Side-chain substitutions in a nanobody against a bacterial STAS domain

A binder to this site has to cover exposed hydrophobic side chains on neighbouring helices while accommodating the charged and polar groups around them, which are costly to take out of water. The target was a STAS domain-containing protein from Betaproteobacteria, and the binder was a nanobody. All structures and binding outcomes were computed, and none was measured.

Target sequence: MAELVQFNVAERITEIANKWHVYGNVLVDNANLILNHSATFKMNGEIEVDFSGVDNVDTSALSLMLEWQRRAVAASCKIKFTNLPANLSSLADLYGIQDFIPLSFH

Starting nanobody: QWQLVESGGGLVQAGGSLRLSCTASGFTFSNYFMGWYRQTAGNEREWVALIRTGGGTIYADSVKGRFTISRDNAKNTVYLQMNSLKPEDTAVYYCTAHYLDEAYWELYEYWGQGTPVTVSS

Numbering runs sequentially along each chain and follows no antibody scheme. Each round was built on and compared with the current lead, initially the starting nanobody.

Round 1 tried W105I in CDR3, and predicted binding dropped. The binder's Trp105 had rested against target Leu66, Asp99 and Phe100, with a backbone hydrogen bond to Arg70. The variant could not be placed reliably on the target, perhaps because isoleucine was too small to span that patch.

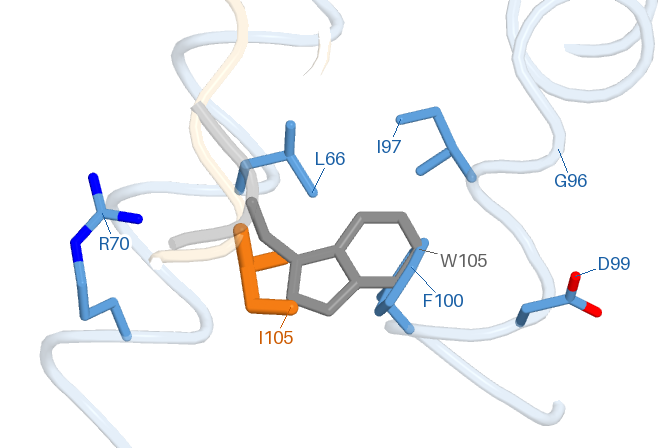
W105I is shown with the old side chain in gray, the new one in orange and target residues, including Leu66, Arg70 and Phe100, in blue. These views use one predicted model apiece and draw its polar contacts as dashes; the description keeps to bonds found in a majority of the models.

In round 2, the L50V change in CDR2 seemed to do nothing to predicted binding. Valine met target Leu94 and Tyr95 as leucine had, with some reshuffling of nearby contacts. A shorter hydrophobic side chain apparently sufficed, but the current lead kept Leu50.

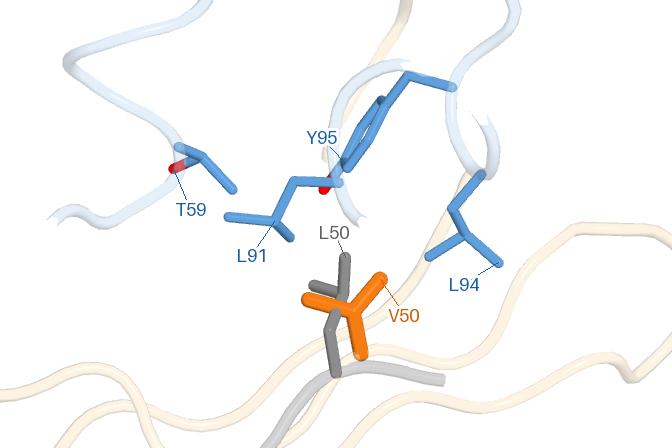
L50V is shown beside target Thr59, Leu91, Leu94 and Tyr95.

L100Y, in round 3, was likely a large setback. Leu100 in CDR3 had leaned on target Tyr95, and the variant had no dependable predicted pose. Tyrosine's rigid ring and hydroxyl may have fitted poorly in a space suited to leucine.

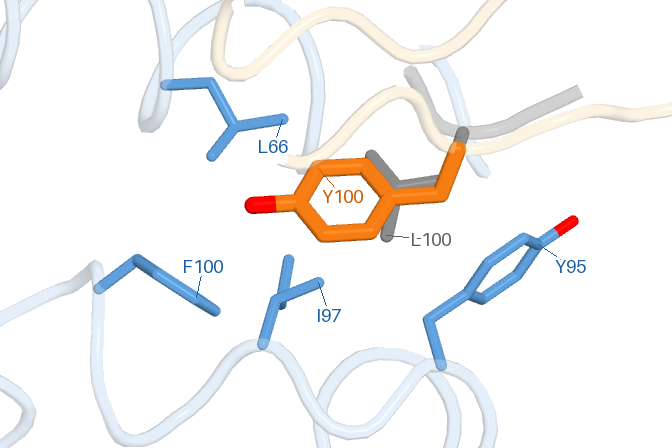
L100Y is shown among target Leu66, Tyr95, Ile97 and Phe100.

Round 4 tried H98I, and modelled binding fell sharply. His98 in CDR3 had also touched target Tyr95, whereas the variant's position was uncertain. Isoleucine lacks both the flat ring and the hydrogen-bonding nitrogens of histidine, and either loss could have mattered.

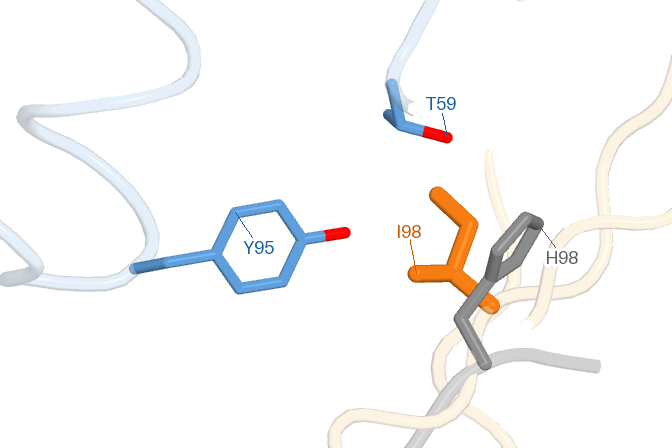
H98I is shown next to target Thr59 and Tyr95.

In round 5, L50V/H98I seemed to hurt predicted binding badly. Both original side chains had contacted target Tyr95, and no convincing complex emerged without them. Given the single substitutions, H98I was the probable cause, and L50V did not compensate.

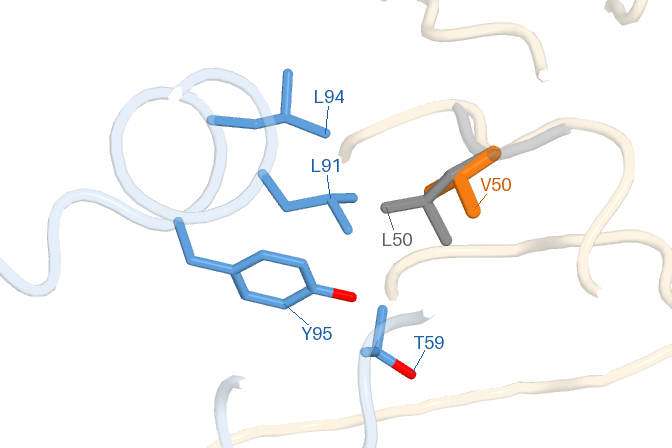
L50V is shown near target Leu94 and Tyr95, with the variant laid onto the earlier design's pose.

W105F, in round 6, was likely a setback. Phenylalanine kept an aromatic ring where tryptophan had met target Leu66 and Phe100, yet it gave no reliable pose. Together with W105I, this suggested that the position needed the larger indole ring system.

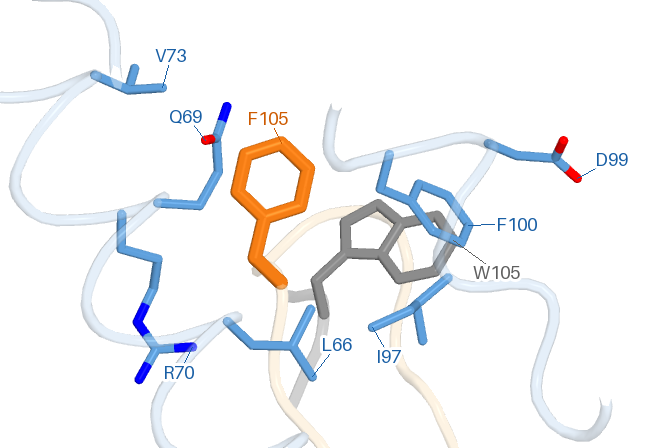
W105F is shown with target Leu66, Gln69, Arg70, Val73 and Phe100.

Round 7 tried I58V in CDR2, and computed binding held steady. Isoleucine had lain against target Ser90 and Leu91, while valine touched Leu94 instead. One hydrophobic contact apparently stood in for another, and the starting design remained the current lead.

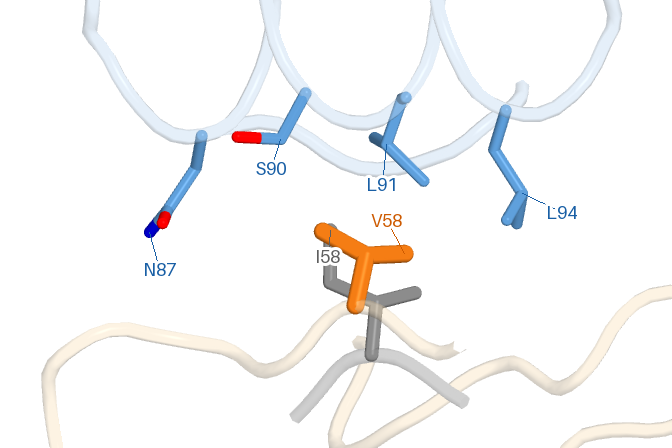
I58V is shown alongside target Ser90, Leu91 and Leu94.

In round 8, E102I/Y108I in CDR3 seemed to help predicted binding. Neither original residue had touched the target consistently. The new Ile102 reached target Phe100, while the binder's Ile108 still had no steady partner. Nearby, binder Leu100 gained target Leu66, and binder Trp105 gained target Gln69 but lost its hydrogen bond to Arg70. Replacing a carboxylate with a hydrocarbon beside a phenyl ring was a plausible benefit, but neither substitution was tested alone. Both were carried forward.

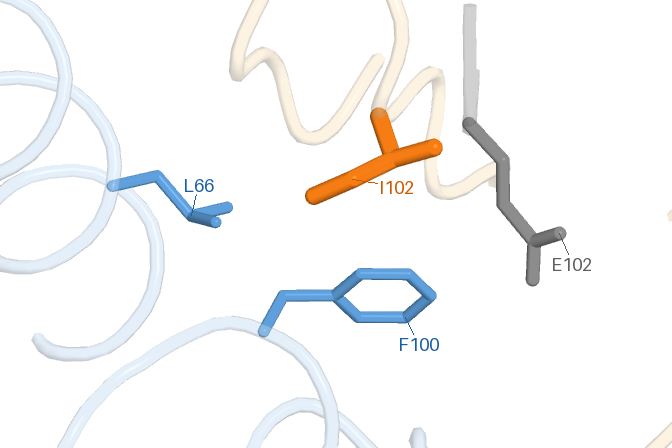
E102I is shown near target Leu66 and Phe100.

W105G, in round 9, was likely a severe setback. In the current lead, Trp105 covered target Leu66, Gln69 and Arg70. Glycine removed the whole side chain, and no trustworthy pose remained. Lost packing and a more flexible CDR3 could both have contributed.

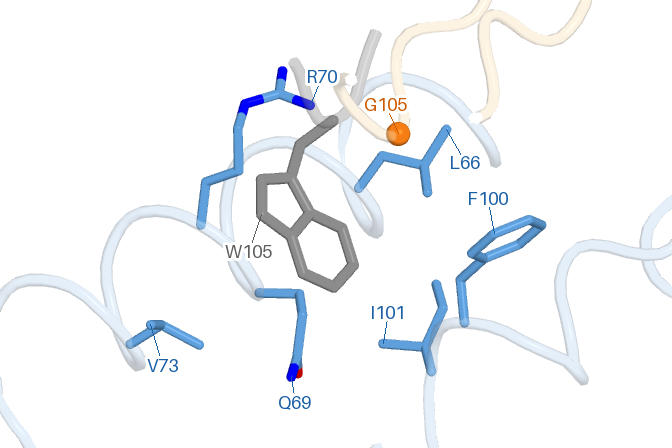
W105G is shown against target Leu66, Gln69, Arg70 and Val73.

Round 10 tried Y104F in CDR3, and modelled binding stayed about level. Both rings only grazed target Arg70, so the tyrosine hydroxyl probably added little to the interface. The current lead retained Tyr104.

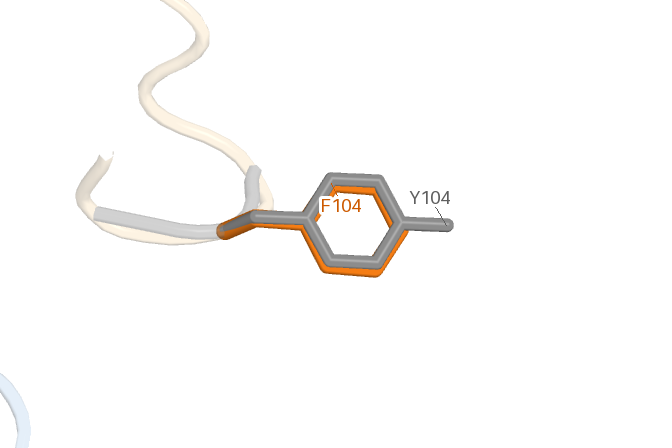
Y104F is shown with no target residue close enough to be drawn.

In round 11, the G56K change in CDR2 appeared to help predicted binding. Glycine had scarcely reached target Leu94, whereas lysine lay against it and formed a salt bridge with Asp93. Lysine's hydrocarbon stem and positive tip plausibly suited a spot where a leucine adjoins an acid. This variant became the current lead.

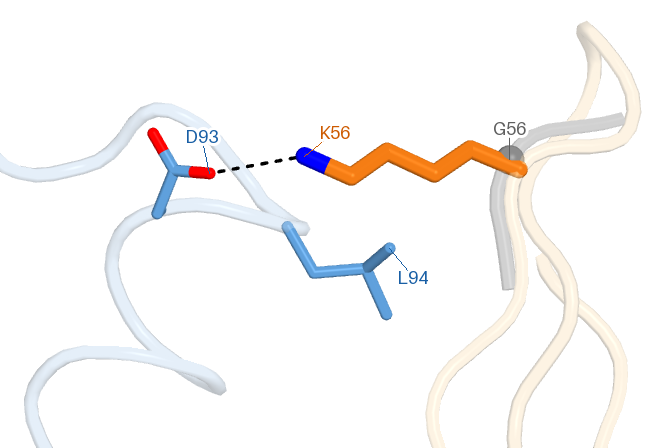
G56K is shown beside target Asp93 and Leu94.

T53P, in round 12, was likely a large improvement and was carried forward. Neither threonine nor proline at this CDR2 position made a steady target contact. Elsewhere, framework Tyr37 regained packing with target Val28 and a hydrogen bond to Asp58, while binder Phe33, Trp47 and Glu109 each lost an interaction. These mixed shifts did not explain the size of the gain. Proline restricts the backbone, so it may have held the loop in a favorable shape.

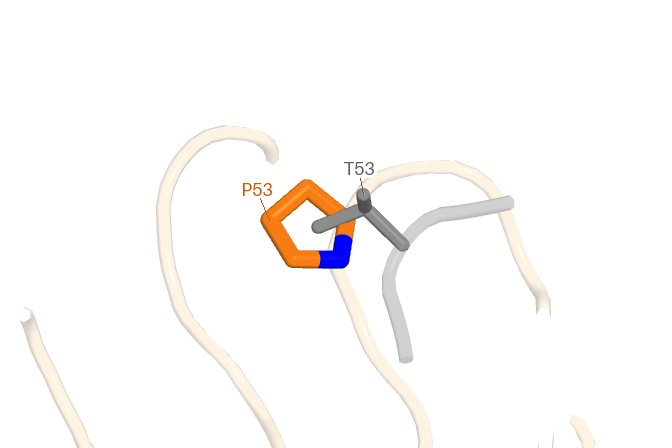
T53P is shown without target residues, as none lies near enough to be drawn.

Round 13 tried I58Q, and predicted binding declined. The binder's Ile58 had by then spanned target Ser90, Leu91 and Leu94, but glutamine kept only Ser90. Since valine had been tolerated, the likely problem was placing a polar amide against the two leucines.

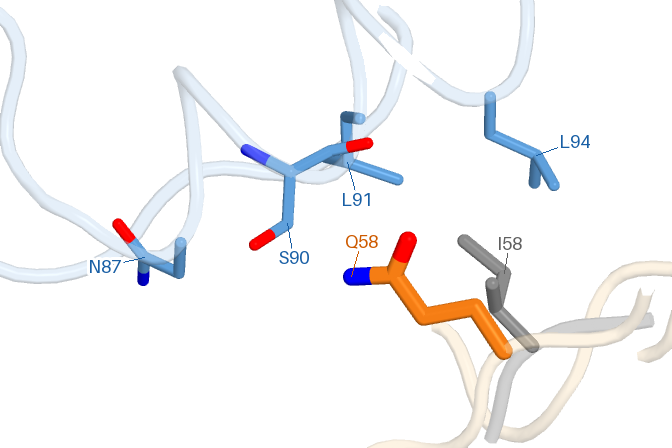
I58Q is shown with target Asn87, Ser90, Leu91 and Leu94.

In round 14, F33W/E106M seemed to make no difference to computed binding. Phe33 in CDR1 had contacted target Tyr95. Tryptophan kept that contact, added Leu94 and hydrogen-bonded to its backbone. In CDR3, Glu106 and its methionine replacement both merely brushed target Leu66, while binder Trp105 lost touch with target Val73. Gains and losses may have cancelled, and neither substitution was kept.

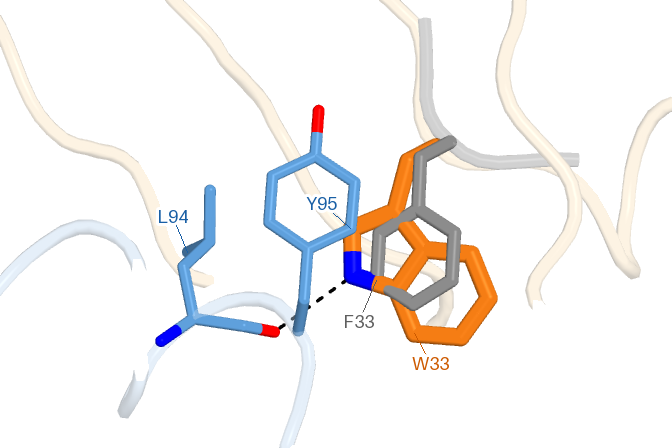
F33W is shown next to target Leu94 and Tyr95.

L100D, in round 15, was likely a major setback. The binder's Leu100 had nestled against target Leu66 and Ile97, and the variant could not be positioned with confidence. Burying a carboxylate there would probably be costly. With L100Y, this pointed to a need for both hydrophobicity and a leucine-like shape.

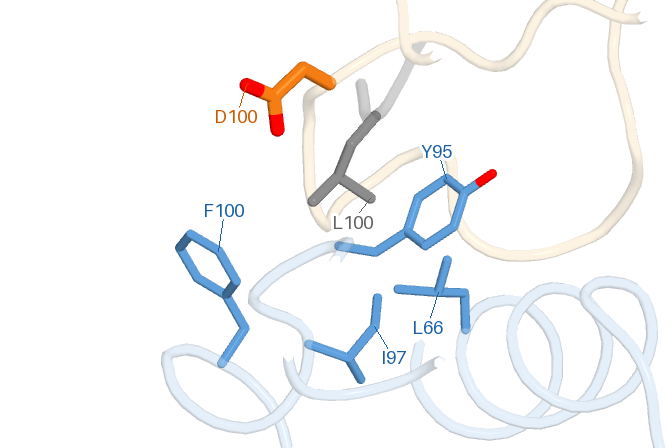
L100D is shown near target Leu66, Tyr95 and Ile97, with the variant laid onto the earlier design's pose.

Round 16 tried F33I, and modelled binding dropped steeply. Isoleucine kept phenylalanine's contact with target Tyr95 and added Leu94. Binder Tyr37 lost its hydrogen bond to target Asp58, but others formed elsewhere, so the contacts did not explain the result. Because the tryptophan variant had been tolerated, an aromatic face may have been important here.

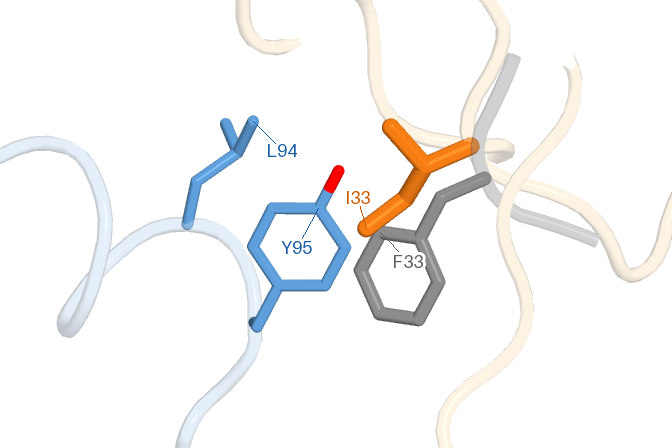
F33I is shown beside target Leu94 and Tyr95.

In round 17, the H98W change seemed to hurt predicted binding greatly. His98 in the current lead sat against target Thr59 and Tyr95 and hydrogen-bonded to the latter. Tryptophan yielded no reliable complex. As isoleucine had also fared badly, the position appeared to call for a small polar ring.

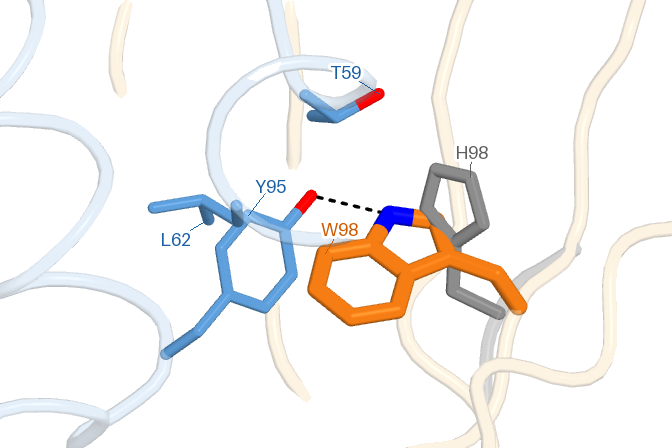
H98W is shown among target Thr59, Leu62 and Tyr95.

The best design overall came from round 12. It carried T53P/G56K/E102I/Y108I, ranked far above the start in predicted binding and had a confidently modelled interface.

Final nanobody: QWQLVESGGGLVQAGGSLRLSCTASGFTFSNYFMGWYRQTAGNEREWVALIRPGGKTIYADSVKGRFTISRDNAKNTVYLQMNSLKPEDTAVYYCTAHYLDIAYWELIEYWGQGTPVTVSS

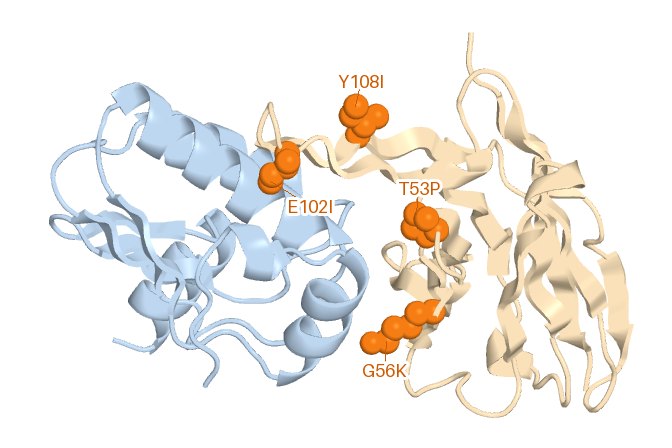
The whole final complex is shown with the target in pale blue, the binder in pale orange and the side chains that differ from the start as orange spheres.

The predictions favored a binder that surrounded target Leu94 and Tyr95, using an aromatic residue at binder position 33, histidine at 98 and aliphatic side chains at 50 and 58. They also favored the binder's Leu100 and Trp105 over the hydrophobic patch around target Leu66. Framework Tyr37 and Arg45 supplied polar contacts to target Asp58, Thr59 and Asp29, although neither was varied.

Around that core, the predictions preferred a binder with Pro53, Lys56 and the pair Ile102 and Ile108. Lys56 kept its packing against target Leu94 in the final model, though not its salt bridge. They disfavored shrinking binder Trp105, replacing His98 with an aliphatic or bulky residue, removing the ring at 33, placing an amide at 58, and putting a negative charge or a tyrosine at 100.